Our target is the catalytic chain of chloroplast ferredoxin-thioredoxin reductase from Pentapetalae. The site combines a valine-rich helix, neighboring loops and the chain's tail, and a 73-residue minibinder meets it with two helices and a loop.

Here is the target: MNWSCSTATTCGISSSSSCFSCPPKTPSFRSVIRASKVEPSDKSVEIMRKFSEQYARKSGTYFCVDKGVTSVVIKGLADHKDSLGAPLCPCRHYDDKAAEAGQGFWNCPCVPMRERKECHCMLFLTPDNDFAGKDQTISLEEIRETTANM

And here is the starting binder: QLKLYDVEIEHKGRIIRRQIPAKSKRMAKLLLSVAEIFLENDNFDFYRQLFKVLGASLEEILIDDEKYKSIIQ

The predicted pose of the binder on its target:
């Protein structure tokens, strides 16, 4: 069943040219979890989770009726915090993420959200929005459970 | 257990109507709203993950959408 590439070892590019392979030899369950995608650090997820709860309360907005939306966005913010050093909005396409993160217009809470309560990720929803839930809280366990299938 | 729902949303002043396979009418409306946001933002990786979490397939929902077809080219 399988690819003909070996899954061993860190890449020694110049001396072993038959296959590209990066997997560590000591498999752990985090290796299984990240088989196709880099996960944000737990520290950054907790930071963005707490920020999101605090900002929802400050702005009078609510999380989505489906916490899967909330969870994916929080993880996206955490991923950008890890990779860019800033919580750049995860739901938009950017030609140059580093440049946008440096400018800050789309760093959460973005300018549209601060000025007009327009959250394009559906993270912060005004009470009149059809998809606004009743919660301003979300636990780490909820995030883990709702994103288990990512 | 998915059903095909005729749903309607308003997005940026326009009425959008689609048939969406979902577990409930409210979920069908949410999926359509998020799909329209995807089409405006063109961030395929993020929205593919989001739809997977919501128990739906972005590709199946948008299989006949001409803007989506141009994105996957």
């Amino acid at each position: 069943m399988n690819w003909s590439c070996s899954t061993a070892t860190t890449c020694g590019i110049s001396s072993s040219s038959s296959c590209f392979s990066c997997p560590p030899k000591t498999p752990s369950f985090r290796s299984v979890i990240r088989a196709s995608k880099v996960e944000p650090s737990d520290k950054s997820v907790e930071i963005m989770r707490k920020f999101s709860e605090q900002y929802a309360r400050k702005s009078g907005t609510y999380f989505c009726v489906d916490k899967g939306v909330t969870s994916v966005v929080i993880k996206g913010l955490a991923d950008h915090k890890d990779s860019l050093g800033a919580p750049l909005c995860p739901c938009r396409h950017y030609d140059d993420k580093a440049a946008e993160a440096g400018q800050g217009f789309w760093n959460c809470p973005c300018v549209p959200m601060r000025e007009r309560k327009e959250c394009h990720c559906m993270l912060f929803l005004t009470p009149d929005n059809d998809f606004a839930g009743k919660d301003q809280t979300i636990s780490l366990e909820e995030i883990r459970e709702t994103t288990a299938n990512m | 257990q998915l059903k095909l729902y005729d749903v309607e949303i308003e997005h940026k002043g326009r009425i959008i109507r689609r048939q969406i396979p979902a577990k409930s009418k409210r979920m069908a409306k949410l999926l359509l709203s998020v799909a329209e946001i995807f089409l405006e933002n063109d961030n395929f990786d993020f929205y593919r993950q989001l739809f997977k979490v919501l128990g739906a397939s972005l590709e199946e929902i948008l299989i006949d959408d001409e803007k989506y077809k141009s994105i996957i080219q």

Every structure here is modeled, and every effect on binding is predicted rather than measured. Each mutant is built on the best design so far, the template. Residues I number below 60 are the binder's, and the rest are the target's.

We begin with asparagine in place of Arg26, valine in place of Lys29 and methionine in place of Val34. Arg26 touches Val65 and hydrogen-bonds to Asp130's backbone, Lys29 rests on Phe131, and Val34 grazes Met122. Against the template, this sharply lowers predicted affinity. Met34 settles on Met122, but Ile37 leaves it and Asn41 loses contacts. No replacement can be blamed alone.

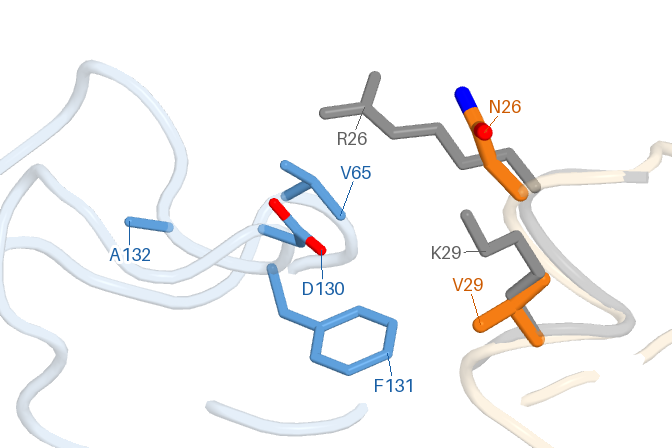
Asparagine and valine in place of Arg26 and Lys29 near Asp130 and Phe131, with old side chains gray, new ones orange and target residues blue. In every panel, a dashed line is a polar contact in that particular model; the text follows the consensus of the predictions, so the two can differ.

Now take aspartate in place of Asn41, tyrosine in place of Phe46 and phenylalanine in place of Leu54. Asn41 bonds to Arg92 and His93, Phe46 covers Val72, Val73, Pro90 and Cys91, and Leu54 meets Asp66 and Val69. The change badly hurts predicted binding. No reliable complex emerges, perhaps because the larger side chains crowd the target helix.

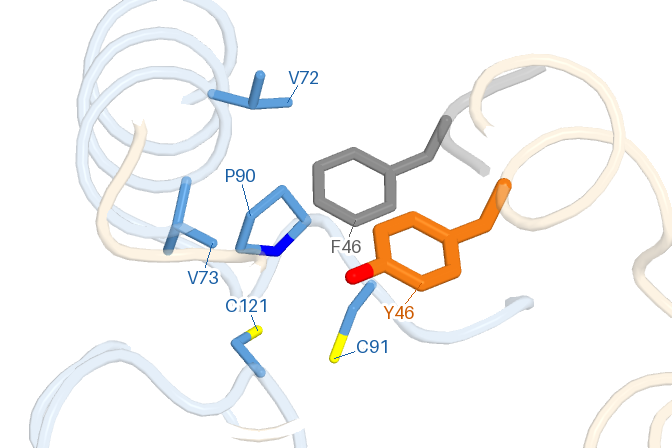
Tyrosine in place of Phe46, overlaid on the template's pose near Val72 and Pro90.

Consider valine in place of Leu50, which lies against Val69 and Val72. Modeled binding is greatly impaired. Valine keeps only Val72, apparently too short to span both.

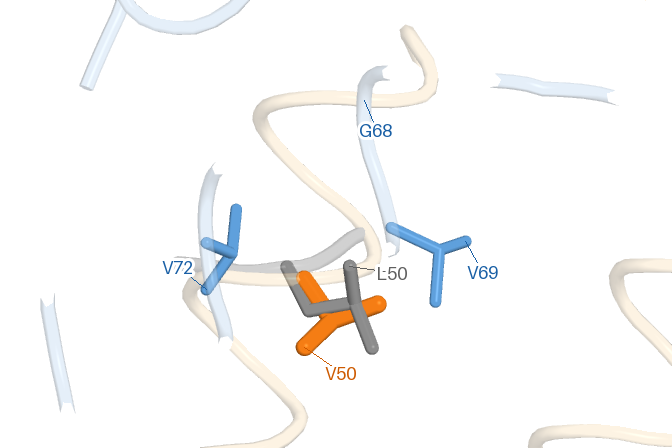
Valine in place of Leu50, beside Val69 and Val72.

Next is lysine in place of Val53, which sits among Gly68, Val72, Thr147 and Met150. This mutant is likely far looser than the template. Its placement is uncertain; a long, charged chain probably suits this compact, largely nonpolar spot poorly.

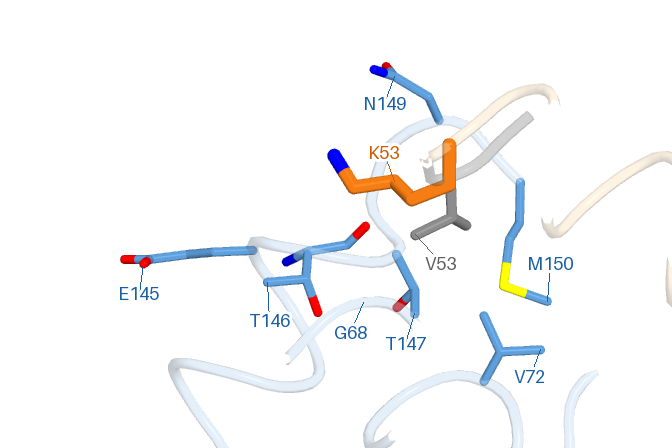
Lysine in place of Val53, overlaid on the template's pose near Gly68 and Val72.

Now comes leucine in place of Val34, which only brushes Met122. Relative to the template, this greatly raises predicted affinity. Leucine rests against Met122, and Leu54 gains Gly68. The extra carbon plausibly closes a hydrophobic gap. We carry Leu34 forward.

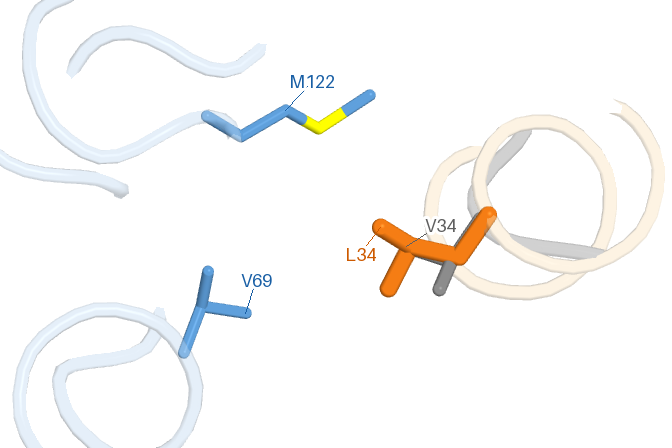
Leucine in place of Val34, near Val69 and Met122.

Take tyrosine in place of Lys29 and glutamate in place of Ser33, both on Phe131, with isoleucine in place of Asn41, which bonds to Arg92. The combination severely hurts modeled binding. With no dependable pose, contacts cannot tell us why.

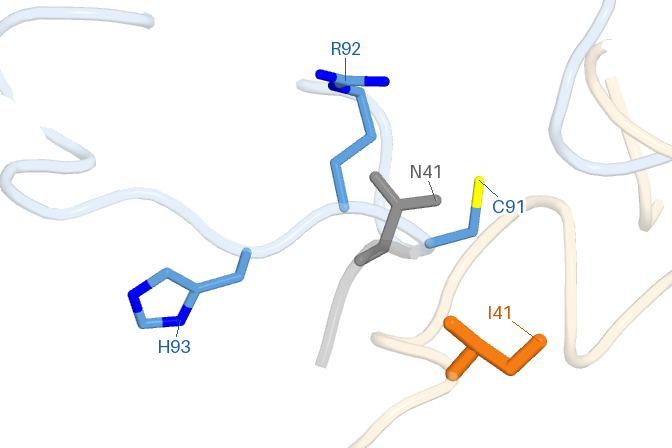
Isoleucine in place of Asn41, overlaid on the template's pose near Arg92 and His93.

Next we have arginine in place of Lys29, leucine in place of Ile37 and glycine in place of Asp42. The originals touch Phe131, Met122 and, faintly, His93. Predicted binding is improved. Arg29 keeps Phe131 and adds a salt bridge to Asp130, Leu37 keeps Met122, and Asn43 gains a backbone bond to Cys91, though Arg26, Met27 and Asn41 each give up contact. The charge pair or a more pliable loop may be responsible. All three replacements join the template.

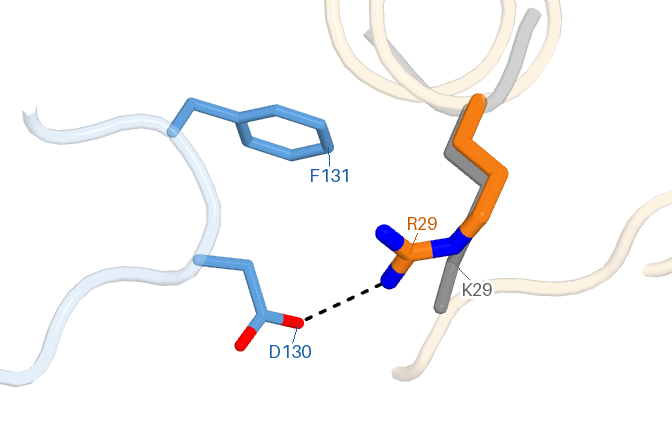
Arginine in place of Lys29, beside Asp130 and Phe131.

Consider asparagine in place of Met27, methionine in place of Leu30 and tryptophan in place of Asn43. Met27 skims Asp66, Leu30 nestles among Cys64, Met122 and Phe131, and Asn43 bonds to Cys91. The mutant is likely looser than the template. The backbone bond survives, but Met30 trades Cys64 and Met122 for Asp66, a possible cause.

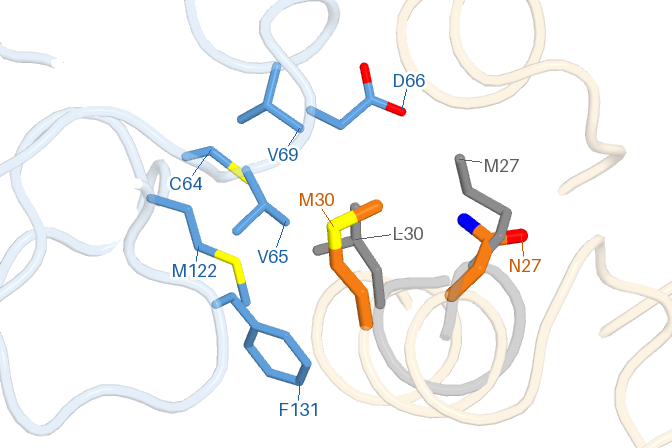
Methionine and asparagine in place of Leu30 and Met27, near Cys64, Asp66 and Met122.

Now take leucine in place of Arg26, glycine in place of Asn41 and phenylalanine in place of Tyr47. These respectively graze Phe131, bond to His93 and touch Cys91. Predicted affinity stays at baseline, so the template stands. Leu26 leans on Phe131, Gly41 retains the backbone pairing and Phe47 keeps Cys91, suggesting the amide and hydroxyl are dispensable.

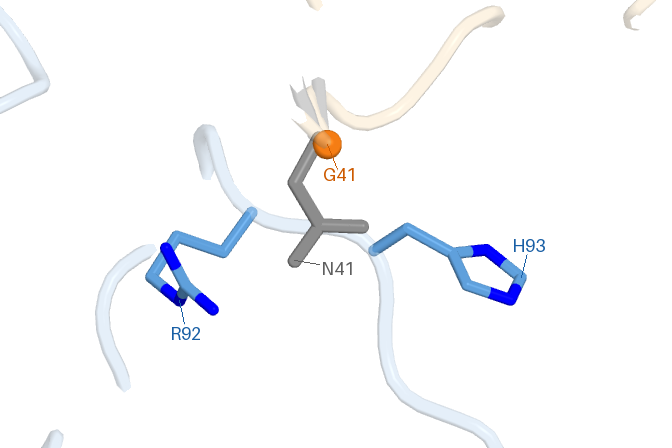
Glycine in place of Asn41, beside Arg92 and His93.

Here we have lysine in place of Leu50, tryptophan in place of Val53 and aspartate in place of Leu54, which together cover Gly68, Val69 and Val72. The change greatly hurts computed binding. No trustworthy pose results; charge and bulk probably fit this nonpolar face badly.

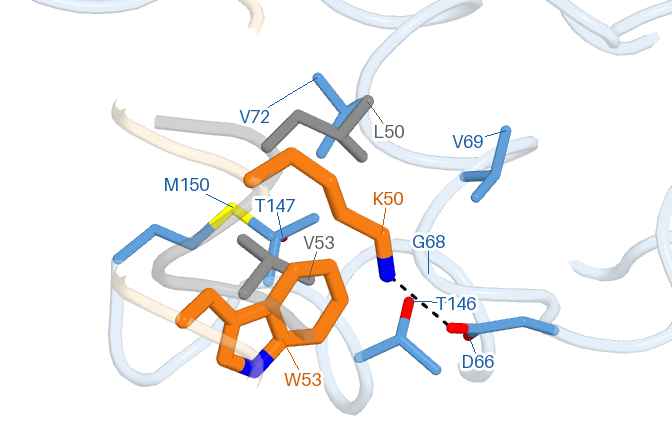
Tryptophan and lysine in place of Val53 and Leu50, near Gly68, Val69 and Val72.

Next come tyrosine in place of Leu30, serine in place of Asn41 and isoleucine in place of Tyr47, whose respective partners include Met122, His93 and Cys91. Expected binding is severely impaired. The binder cannot be placed reliably, so crowding by Tyr30 is only a guess.

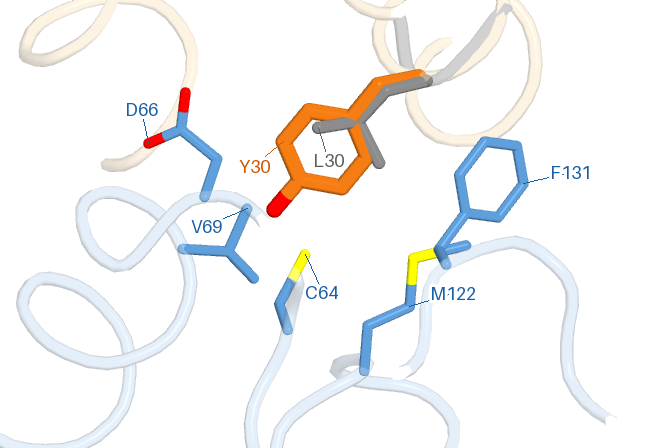
Tyrosine in place of Leu30, overlaid on the template's pose near Cys64, Met122 and Phe131.

What about glutamine in place of Leu30, between Cys64, Met122 and Phe131? This binder is likely looser than the template. Glutamine keeps only Phe131, while Arg29 slips off that ring and Leu54 off Gly68. A polar amide seems a poor match for this greasy cluster.

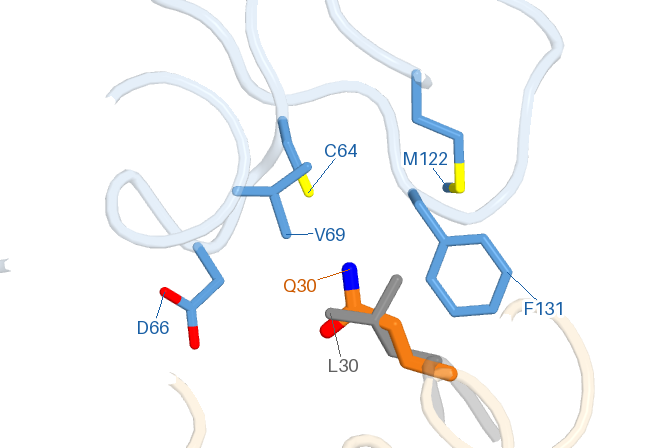
Glutamine in place of Leu30, among Cys64, Met122 and Phe131.

Now consider alanine in place of Val53, which contacts Gly68, Val72 and Met150. Predicted affinity holds at the template's level, and we keep valine. Alanine retains only Met150, which Lys52 now also touches, perhaps compensating.

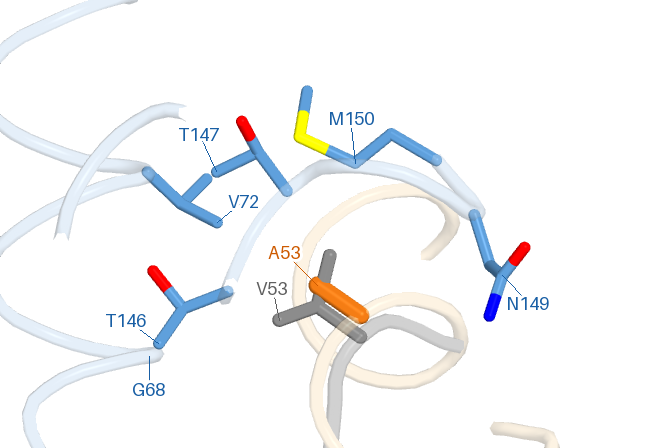
Alanine in place of Val53, near Gly68, Val72 and Met150.

Take leucine in place of Phe46, which spans Val72, Val73, Pro90 and Cys91. The change is about neutral for modeled binding and is not retained. Leucine loses the valines but holds Pro90 and Cys91; added packing by Asn41 and Asn43 may offset the loss.

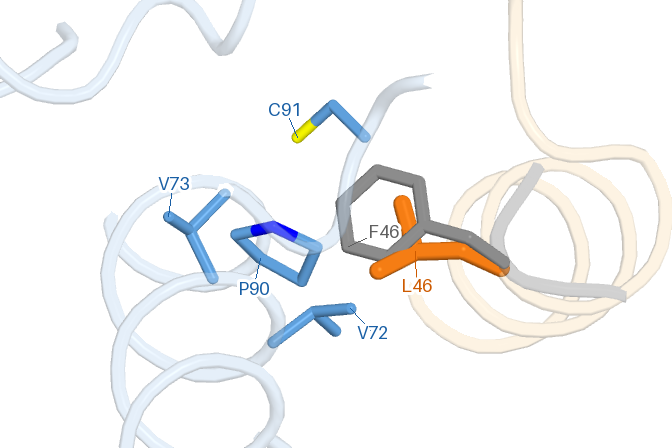
Leucine in place of Phe46, beside Val72, Val73, Pro90 and Cys91.

Next is arginine in place of Lys52, which hydrogen-bonds to Asn149's backbone. Predicted binding is preserved, and lysine stays. Arginine makes the same bond, so either donor seems adequate.

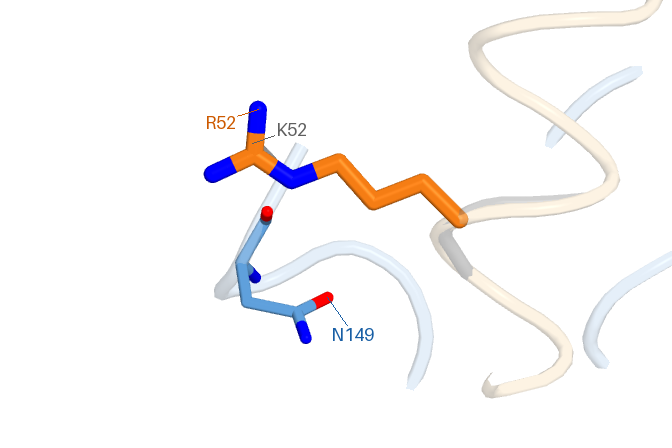
Arginine in place of Lys52, beside Asn149.

Now we combine isoleucine in place of Leu37, phenylalanine in place of Tyr47 and alanine in place of Val53, whose respective partners include Met122, Cys91 and Met150. The mutant is likely on par with the template, which stays. Those contacts persist, and Lys52 gains Met150, possibly balancing alanine's loss of Gly68 and Val72.

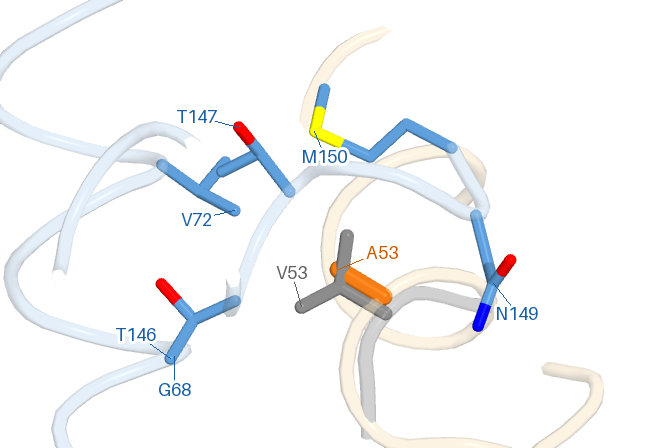
Alanine in place of Val53, with Gly68, Val72 and Met150.

Consider tyrosine in place of Phe46, tryptophan in place of Gln49 and asparagine in place of Leu54. Phe46 bridges the target's helix and Cys91 loop, Gln49 touches Met150, and Leu54 covers Asp66, Gly68 and Val69. Against the template, predicted affinity falls steeply. Tyr46 exchanges Val73 and Cys91 for Gly76, Trp49 adds Val72, and Asn54 finds no lasting partner. Lost hydrophobic cover may contribute, though no replacement is isolated.

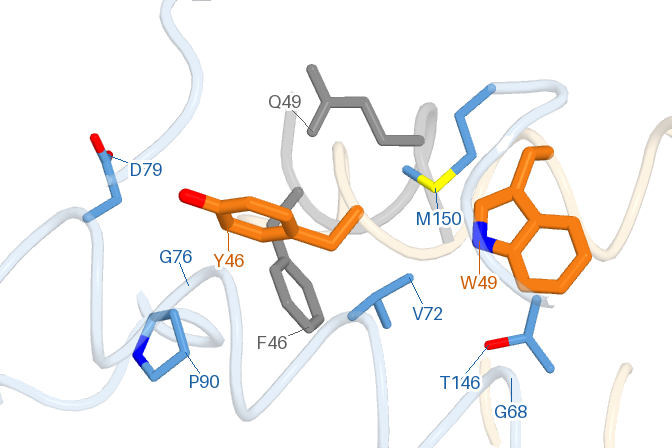
Tyrosine and tryptophan in place of Phe46 and Gln49, near Val72, Gly76 and Met150.

Here are lysine in place of Met27, aspartate in place of Asn43 and tyrosine in place of Gln49. The originals skim Asp66, bond to Cys91 and touch Met150, respectively. The change is roughly neutral for predicted binding, leaving the template unchanged. Lys27 forms a salt bridge with Asp66, Asp43 keeps the backbone bond and Tyr49 adds Val72. Extra contacts apparently need not pay.

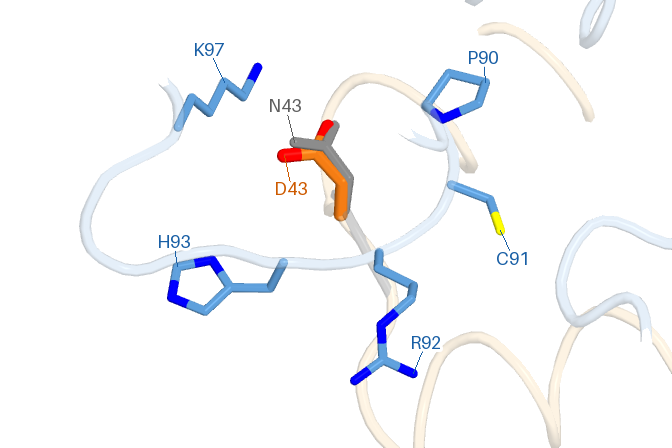
Aspartate in place of Asn43, near Cys91 and Arg92.

Now take methionine in place of Leu34, serine in place of Gly42 and leucine in place of Val53. Leu34 meets Met122, Gly42 brushes the Cys91 loop, and Val53 touches Gly68, Val72 and Met150. Modeled binding is greatly impaired. Yet Met34 keeps Met122 and Leu53 adds Thr147, so the contacts do not explain it.

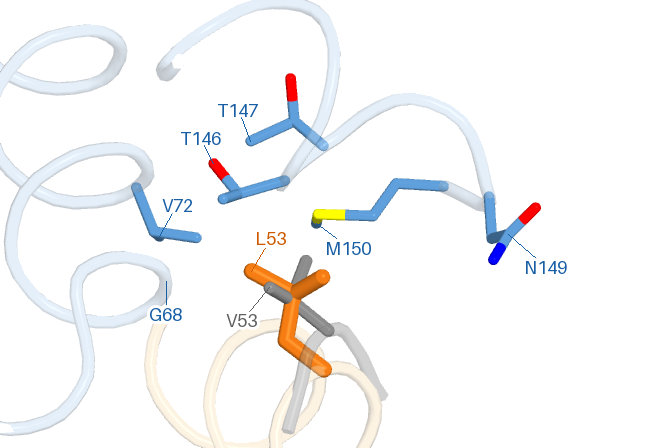
Leucine in place of Val53, near Val72, Thr147 and Met150.

The best design of the series carries Arg29, Leu34, Leu37 and Gly42, and is predicted to bind far better than the start.

Here is its sequence: QLKLYDVEIEHKGRIIRRQIPAKSKRMARLLLSLAELFLENGNFDFYRQLFKVLGASLEEILIDDEKYKSIIQ

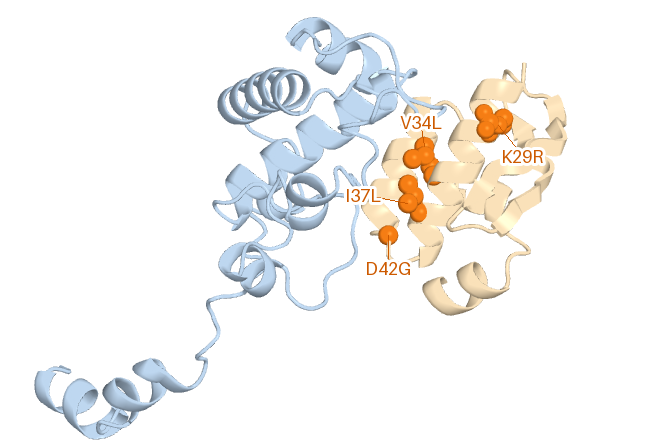
The final complex, with the target pale blue, the binder pale orange and side chains that differ from the start as orange spheres.

So what does this target want? On the binder's first helix, the predictions favor leucines at 30 and 34 against Met122 and its surroundings, with leucine or isoleucine at 37. Arg29, facing Asp130 and Phe131, is favored as part of a set with Leu37 and Gly42. Loop positions 41 and 43 hold His93 and Cys91 through the backbone and accept some variety.

On the second helix, the predictions favor phenylalanine or leucine at 46, an aromatic ring at 47, leucine at 50 and probably 54 over the target's valines, and a small valine or alanine at 53. They argue against shortening Leu50 or putting glutamine at 30 or lysine at 53, and, more tentatively, against added charge or bulk along that hydrophobic face.